# Sequence variants of a nanobody against 8-oxo-dGTP diphosphatase

The target is an 8-oxo-dGTP diphosphatase from the Bacteroidota/Chlorobiota group.

Target sequence: MIKVAVGIINNNRNEILLCQRKPNLPYPLKWEFPGGKVIAGETIEKCLHRELKEELGINAVIGRLYHRQEYVYSDSGSFNVFYYMVTSYSGEIINNVFESYRWVPISELSNYDILEGNKNVIEKLIQTKNPS

Starting nanobody, numbered sequentially along the chain: QWQLVESGGGLVQAGGSLRLSCTASGFPLSIRFVGWYRQTAGNEREWVAFIDPDGTIDYADSVKGRFTISRDNAKNTVYLQMNSLKPEDTAVYYCATAKNEYTEWSSWGQGTPVTVSS

This is the structural model for those sequences.
């Protein structure tokens, strides 16, 4: 089983940071939340802090667990995605890994070609409007 | 022992069609993420088409409506049907696989050349 930590990064204008996958990855060019796989010896929150530093150059304050979703592929096993709120960070965003990124008002999230596995959490965000 | 082999490339006139094949030996493609890429001399590989294990499909904007990706699990093969070919489709075409969405493509074939003449 693989664990993945991702950040729902919300600013003080109620915008969510969406990041576009590079074309050289599975699901090329789809929009997603930043994060990555948990490695041996780290907590999920520490993983997310590390990934946001590596990918975006920011030092994030990891907030509450907002959503958890398990995914099962045919016979390749399963993975769990842990969606954490991130409402505070220091540093300026430096895009180290994504094709693009955008601050997106929550009401406009459905306008983006979202990675399919994130559609449930996106729908939840739209319905609650201020998920902090 | 483990292989991906592309085939079906060749020379075709503009407006024509080709069907590329990506056949795996040593592992099942049915459980893999599969992508088609193309490359011209001096440039990086460009994404063309994608299929996941559940049958979710996507295409680059430049080929939407002209190219179709499909999978035949009995033959352990993924196809790229290329219709309405244009000279700008001229490239070496590669297929690639991955086990999950969080890793870069882990396996590539050797490529099959496609030339579209005007």
């Amino acid at each position: 089983m693989i664990k993945v930590a991702v950040g729902i990064i919300n600013n003080n204008r109620n915008e969510i940071l969406l990041c576009q996958r590079k074309p050289n990855l599975p699901y090329p060019l789809k929009w997603e939340f930043p994060g990555g796989k948990v490695i041996a010896g780290e907590t999920i929150e520490k993983c997310l802090h590390r990934e946001l530093k590596e990918e975006l150059g920011i030092n994030a304050v990891i907030g509450r667990l907002y959503h958890r979703q398990e995914y099962v592929y045919s016979d390749s096993g399963s993975f769990n995605v842990f969606y954490y709120m991130v409402t505070s960070y220091s540093g300026e965003i430096i895009n180290n890994v994504f094709e693009s990124y955008r601050w997106v008002p929550i009401s406009e999230l459905s306008n983006y070609d979202i990675l399919e596995g994130n559609k449930n959490v996106i729908e939840k965000l739209i319905q609650t409007k201020n998920p902090s | 022992q483990w292989q991906l082999v592309e085939s079906g490339g060749g020379l075709v006139q503009a407006g024509g069609s080709l069907r590329l094949s990506c056949t795996a030996s040593g592992f099942p493609l049915s459980i893999r993420f599969v992508g088609w890429y193309r490359q011209t001399a001096g440039n990086e590989r460009e994404w063309v088409a994608f299929i996941d294990p559940d049958g979710t499909i996507d295409y680059a904007d430049s080929v939407k409506g002209r190219f179709t990706i499909s999978r035949d699990n009995a033959k352990n093969t993924v196809y790229l049907q290329m219709n309405s070919l244009k000279p700008e489709d001229t490239a070496v075409y590669y297929c690639a696989t991955a086990k999950n969405e969080y890793t870069e493509w882990s396996s590539w074939g050797q490529g099959t050349p496609v030339t579209v003449s005007s």

All structures and binding outcomes here are computed rather than measured, and experiments might show otherwise.

(1) Tyr102Val+Thr103Gln alters CDR3 of the starting design, where Tyr102 rests against target Val4, Lys37 and Phe79, and Thr103 only grazes the target. The predicted grip of this variant loosens, and the starting design remains the current lead. No reliable pose emerges, so the new contacts are unknown. Valine may be too small to cover the surface under the tyrosine ring, although this variant alone cannot separate the two edits.

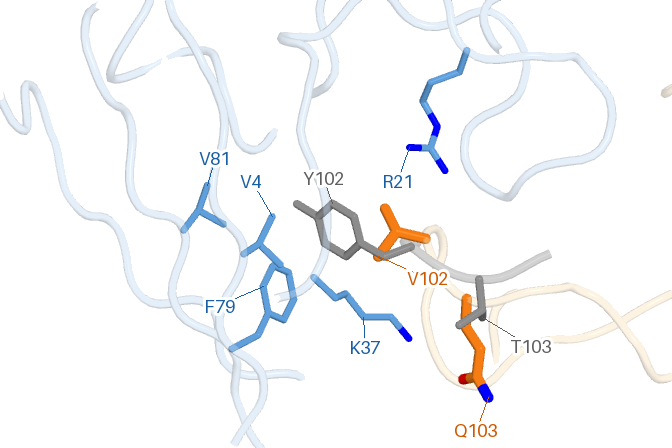
Tyr102Val+Thr103Gln is laid onto the starting pose beside target Val4, Arg21, Lys37, Phe79 and Val81, with old side chains gray, new ones orange and target residues blue. Each close-up shows one of several predicted models, with close polar atoms joined by dashes; the discussion ignores those that don't recur across predictions.

(2) Asn100Asp places a negative charge at a CDR3 position that only brushes target Ile2 and Pro26. With this edit, the target is predicted to find the nanobody a tighter partner, and the variant becomes the current lead. Asp100 forms a salt bridge with target Lys37 and contacts Phe79, while binder Glu101 loses its hydrogen bond to target Tyr73. Since asparagine and aspartate are nearly the same size, the new charge pair is the likely source of the gain.

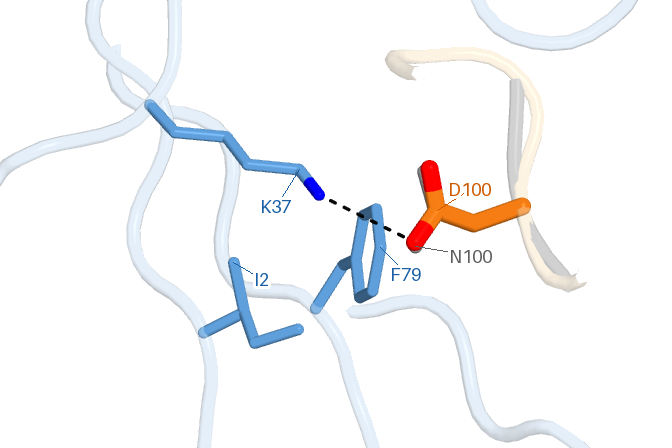
Asn100Asp is shown with target Ile2, Lys37 and Phe79.

(3) Asp52Tyr enlarges a CDR2 residue that lies against target Tyr27 and hydrogen-bonds to it. The prediction flags a loss of affinity, and the edit is dropped. Tyr52 meets target Pro26 and Tyr27 and bonds to the latter's backbone, but binder Phe50 loses contact with Tyr27, as does binder Trp47 with target Leu29. The bulky ring probably makes its own contacts at the expense of its neighbors' packing.

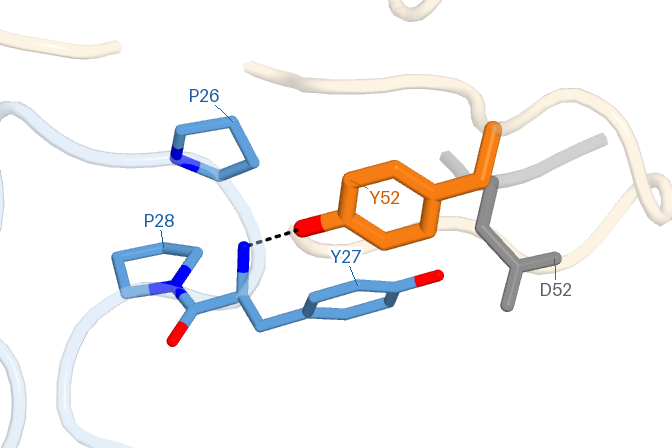
Asp52Tyr is shown with target Pro26, Tyr27 and Pro28.

(4) Phe33Tyr+Trp105Phe exchanges two aromatic residues. In CDR1, Phe33 touches target Pro26, Tyr27 and Tyr73; in CDR3, Trp105 covers target Asn24, Leu25 and Pro26 and hydrogen-bonds to the Asn24 backbone. Predicted affinity after these edits is improved, and both enter the current lead. Tyr33 keeps Pro26 and Tyr27 but leaves Tyr73, while Phe105 retains the tryptophan's partners and bonds backbone to backbone with Asn24. Binder Ala98 and Glu104 now reach target Pro26 and Asn24, respectively, and binder Glu101 regains its bond to Tyr73. A smaller ring at 105 may let CDR3 settle closer to the target loop, though either edit could contribute.

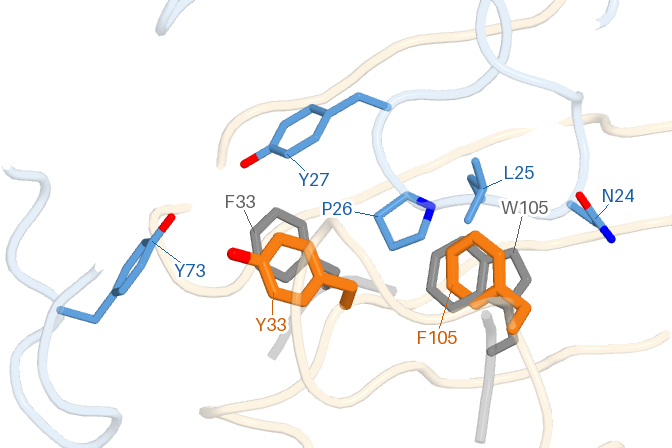
Phe33Tyr+Trp105Phe is shown with target Asn24 through Tyr27 and Tyr73.

(5) Glu101Met removes the charge from a CDR3 residue that leans on target Tyr27, hydrogen-bonds to Tyr73 and bonds through its backbone to Arg21. With this edit, modelled binding improves, and Met101 is carried forward. It gives up the Tyr73 bond, keeps the other interactions and additionally reaches target Leu115. A flexible nonpolar chain plausibly suits the space between a tyrosine ring and a leucine better than a carboxylate, which is costly to withdraw from water.

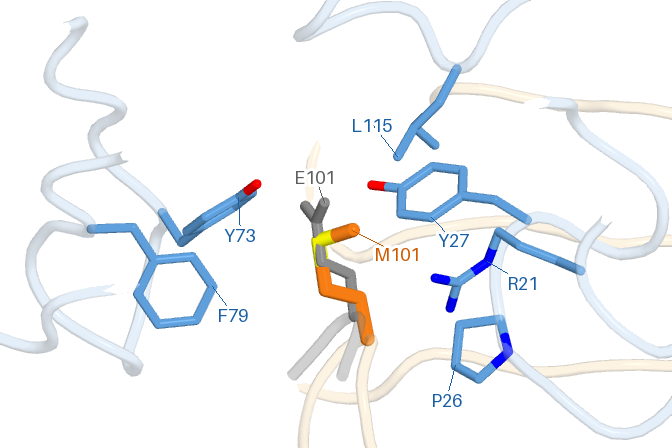
Glu101Met is shown with target Arg21, Tyr27, Tyr73 and Leu115.

(6) Tyr33Phe removes the hydroxyl from the CDR1 ring lying on target Pro26 and Tyr27. The predicted grip neither tightens nor loosens, and the current lead keeps Tyr33. Phenylalanine has the same partners, and binder Asp54 gains a hydrogen bond to the backbone of target Ser74. The hydroxyl appears dispensable, which suggests that Trp105Phe supplies the gain in variant 4, although the background now includes Met101.

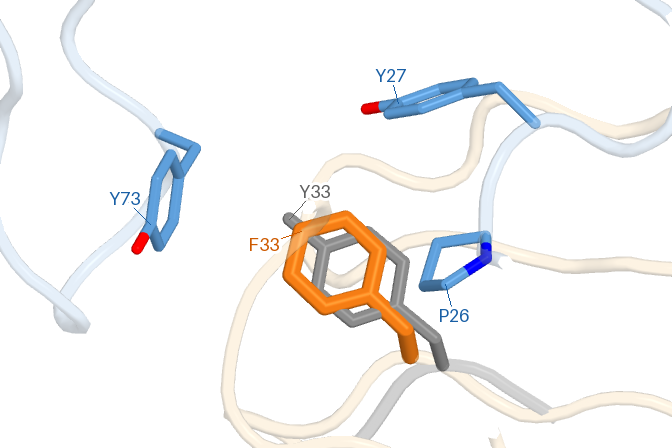
Tyr33Phe is shown with target Pro26, Tyr27 and Tyr73.

(7) Tyr33His+Phe50Leu changes two rings that share target Pro26 and Tyr27, with Phe50 of CDR2 also covering Pro28. The target is expected to find this nanobody a looser partner, and neither edit is kept. His33 preserves its packing and adds a hydrogen bond to Tyr27, but Leu50 reaches neither proline, and binder Trp47 parts from target Leu29. Aromatic faces stack well against proline, so losing the ring at 50 is a plausible cause, although histidine may share responsibility.

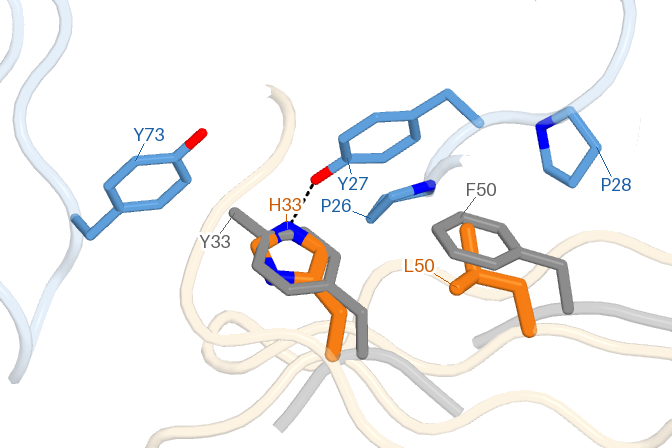
Tyr33His+Phe50Leu is shown with target Pro26, Tyr27, Pro28 and Tyr73.

(8) Ile31His+Tyr33Trp alters CDR1, where Ile31 touches target Asp75 and Tyr33 sits on Pro26 and Tyr27. The prediction signals little change in affinity, so the current lead stands. His31 still meets Asp75, while Trp33 keeps the existing packing, reaches target Tyr73 and hydrogen-bonds to Tyr27. Position 33 seems to have room for a larger ring, but the added contacts bring no evident benefit in this pairing.

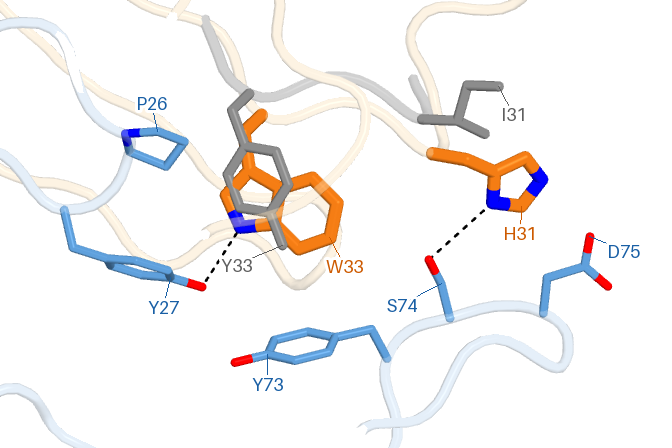
Ile31His+Tyr33Trp is shown with target Pro26, Tyr27, Tyr73, Ser74 and Asp75.

(9) Tyr33Trp+Phe50Lys again replaces the two binder rings that together cover target Pro26, Tyr27 and Pro28. Computed affinity after these edits is greatly reduced, and both are discarded. The variant cannot be placed on the target with confidence. Because Trp33 is tolerated in variant 8, Lys50 is the likelier cause, presumably by putting a charge where an aromatic face covers a largely nonpolar surface.

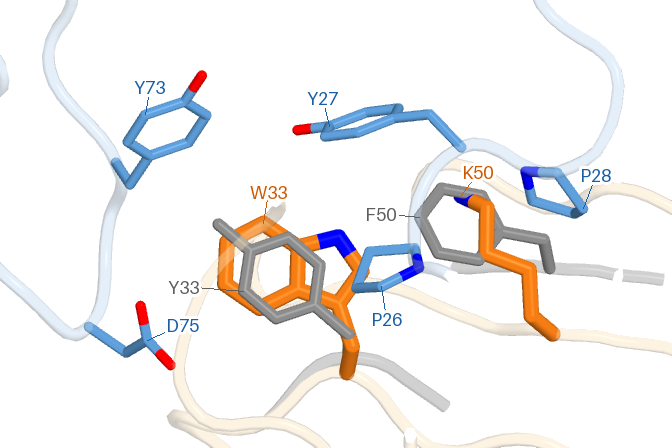
Tyr33Trp+Phe50Lys is shown with target Pro26, Tyr27, Pro28, Tyr73 and Asp75.

(10) Ile31Thr puts a smaller, polar residue at the CDR1 contact with target Asp75. In this case predicted binding is essentially unaffected, and Ile31 stays. Thr31 only skims target Asp75 and Ser76, so the isoleucine contact probably contributes little.

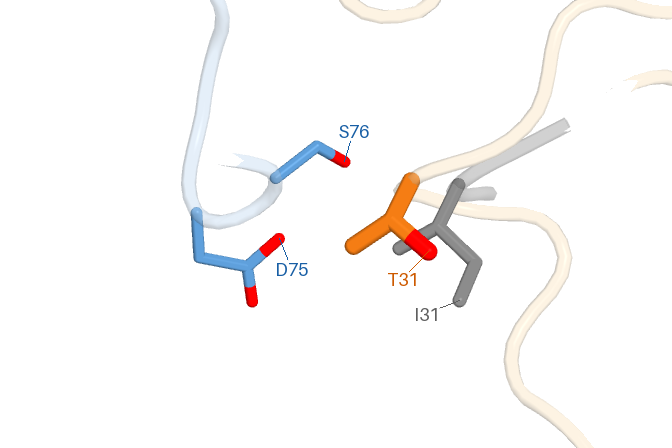
Ile31Thr is shown with target Asp75 and Ser76.

(11) Asp52Val+Thr103Tyr replaces the CDR2 hydrogen-bond partner of target Tyr27 and a CDR3 residue that grazes target Leu25 and Pro26. The modelled grip loosens sharply, and the current lead is retained. Val52 touches Tyr27 without bonding to it, and Tyr103 makes only marginal contact. Binder Phe50 loses target Pro26, although binder Pro53 and Asp100 gain contact with target Ser74 and Tyr73, respectively. Taken with variant 3, this suggests that the short, polar aspartate fits particularly well beside Tyr27, but a cost from Tyr103 cannot be excluded.

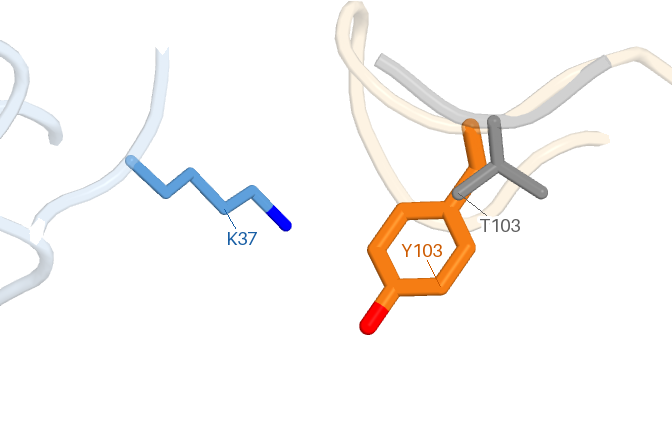
The Thr103Tyr edit is shown with target Lys37.

(12) Glu104Pro introduces a rigid residue where CDR3 lies against target Asn24 and Leu25. The target is predicted to find this nanobody much the same partner, and the edit is not adopted. Pro104 retains only Leu25, implying that neither the glutamate's charge nor its contact with Asn24 is essential.

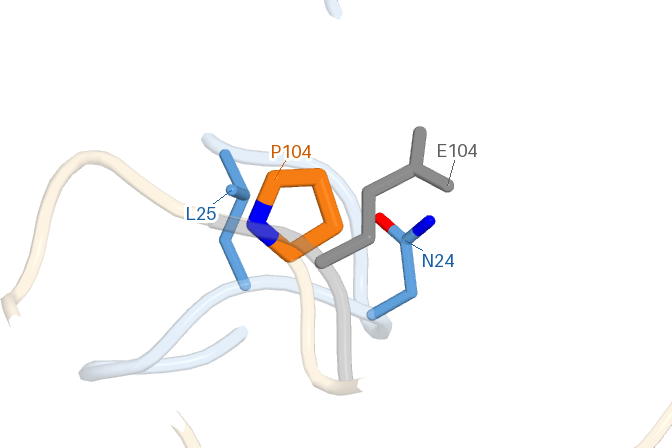
Glu104Pro is shown with target Asn24 and Leu25.

(13) Thr103Ile+Glu104Ser changes adjacent CDR3 residues, the first brushing target Leu25 and Pro26 and the second resting on Asn24 and Leu25. The pair is flagged as roughly neutral for predicted affinity and is not carried forward. Ile103 remains at the margin, and Ser104 only grazes the glutamate's partners. Both side chains therefore appear peripheral to binding.

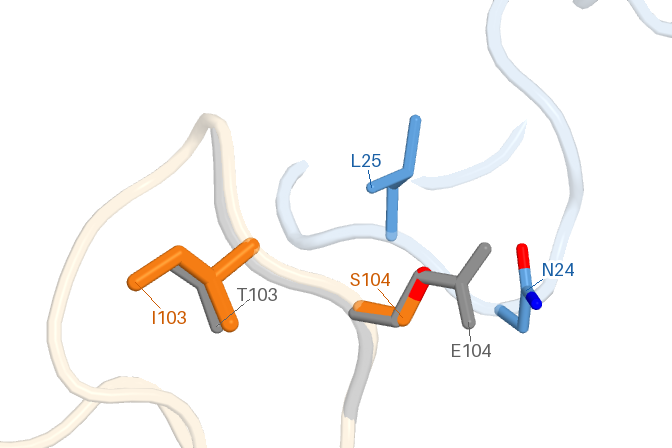
Thr103Ile+Glu104Ser is shown with target Asn24 and Leu25.

(14) Asp100Ile+Tyr102Val replaces the CDR3 salt-bridge partner of target Lys37 and the ring covering target Val4, Lys37 and Phe79. Expected affinity after these edits is reduced, leaving the current lead in place. Ile100 meets target Tyr27 and Tyr73, bonding to the latter through its backbone, while Val102 no longer reaches Val4. The pose shifts: binder Tyr37 moves its hydrogen bond from the backbone of target Pro23 to that of Leu25, and binder Trp47 and Phe50 lose some packing. New interactions, including a salt bridge from binder Arg32 to target Asp75, apparently fail to offset the lost charge pair and ring, whose separate costs are unresolved.

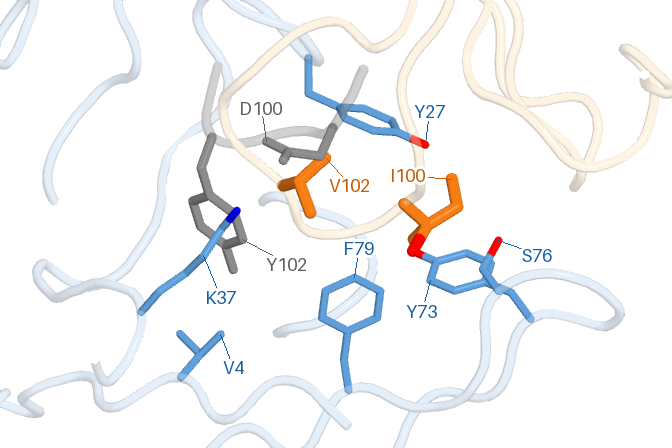
Asp100Ile+Tyr102Val is shown with target Val4, Tyr27, Lys37, Tyr73 and Phe79.

(15) Thr103Gln, now alone, lengthens the CDR3 side chain that skims target Leu25 and Pro26. Here computed binding is largely unaffected, and Thr103 stays. Gln103 makes the same faint contacts. This points to Tyr102Val as the damaging edit in variant 1, with the reservation that the two backgrounds differ.

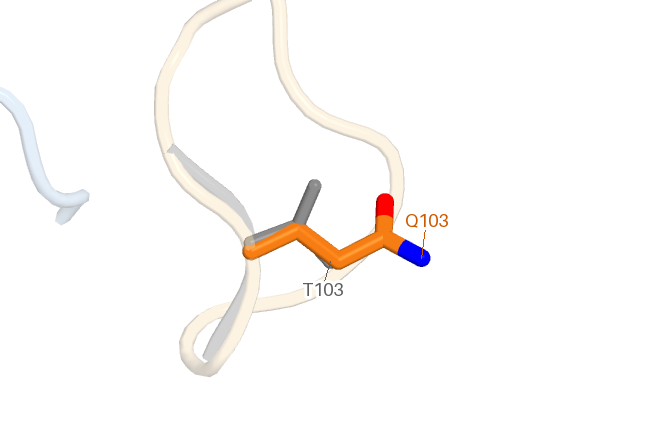
Thr103Gln is shown with no target residue near enough to be drawn.

(16) Pro53Gln changes a CDR2 residue that has no persistent contact with the target. The predicted grip is neither tighter nor looser, and the edit is set aside. Gln53 only just reaches target Tyr73, probably too lightly to matter.

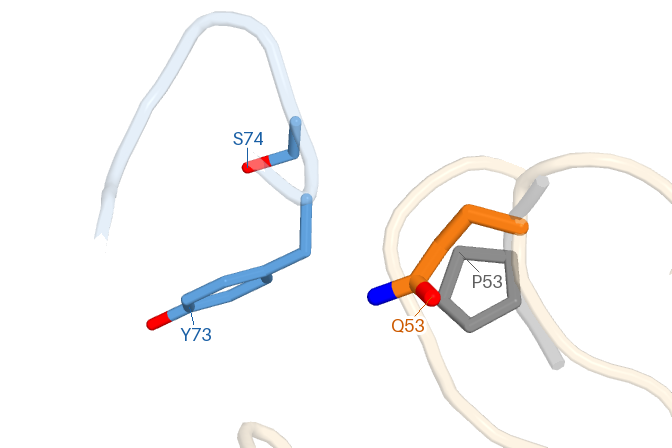
Pro53Gln is shown with target Tyr73 and Ser74.

The best design overall is variant 5, which carries Phe33Tyr+Asn100Asp+Glu101Met+Trp105Phe. It is predicted to bind far better than the starting nanobody, and its interface is modelled with confidence.

Final sequence: QWQLVESGGGLVQAGGSLRLSCTASGFPLSIRYVGWYRQTAGNEREWVAFIDPDGTIDYADSVKGRFTISRDNAKNTVYLQMNSLKPEDTAVYYCATAKDMYTEFSSWGQGTPVTVSS

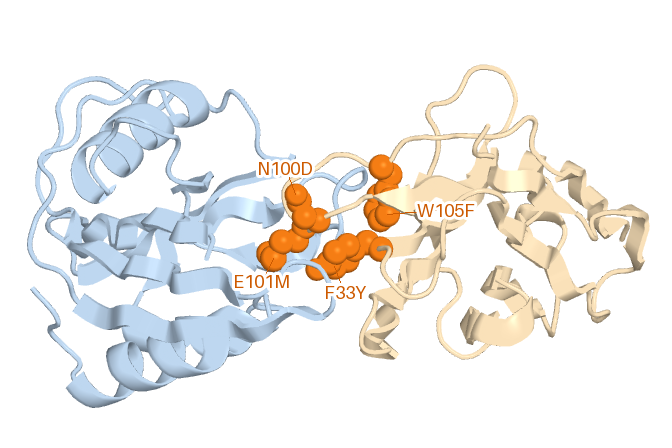
The final complex is shown with the target pale blue, the binder pale orange and the side chains that differ from the start as orange spheres.

The predictions favor a binder that surrounds the target loop from Pro23 to Pro28 with aromatic side chains. Phenylalanine is favored at binder position 50 and probably at 105, whereas position 33 accepts phenylalanine, tyrosine and apparently tryptophan. Binder Asp52 adds a compact hydrogen-bond partner for target Tyr27. Framework Tyr37 and Trp47 also line this loop, and binder Asp58 pairs with target Lys30, although no variant tests these three.

In CDR3, the predictions favor an acidic residue at 100 facing target Lys37, a flexible nonpolar one at 101 reaching target Tyr27 and Leu115, and an aromatic ring at 102 over target Val4, Lys37 and Phe79. Binder positions 31, 53 and 104 tolerate the replacements tried, as 103 does isoleucine and glutamine, without predicted gain. The changes to avoid are tyrosine at 52 and, on the less direct evidence of paired edits, valine at 52 or 102, isoleucine at 100, and leucine or especially lysine at 50.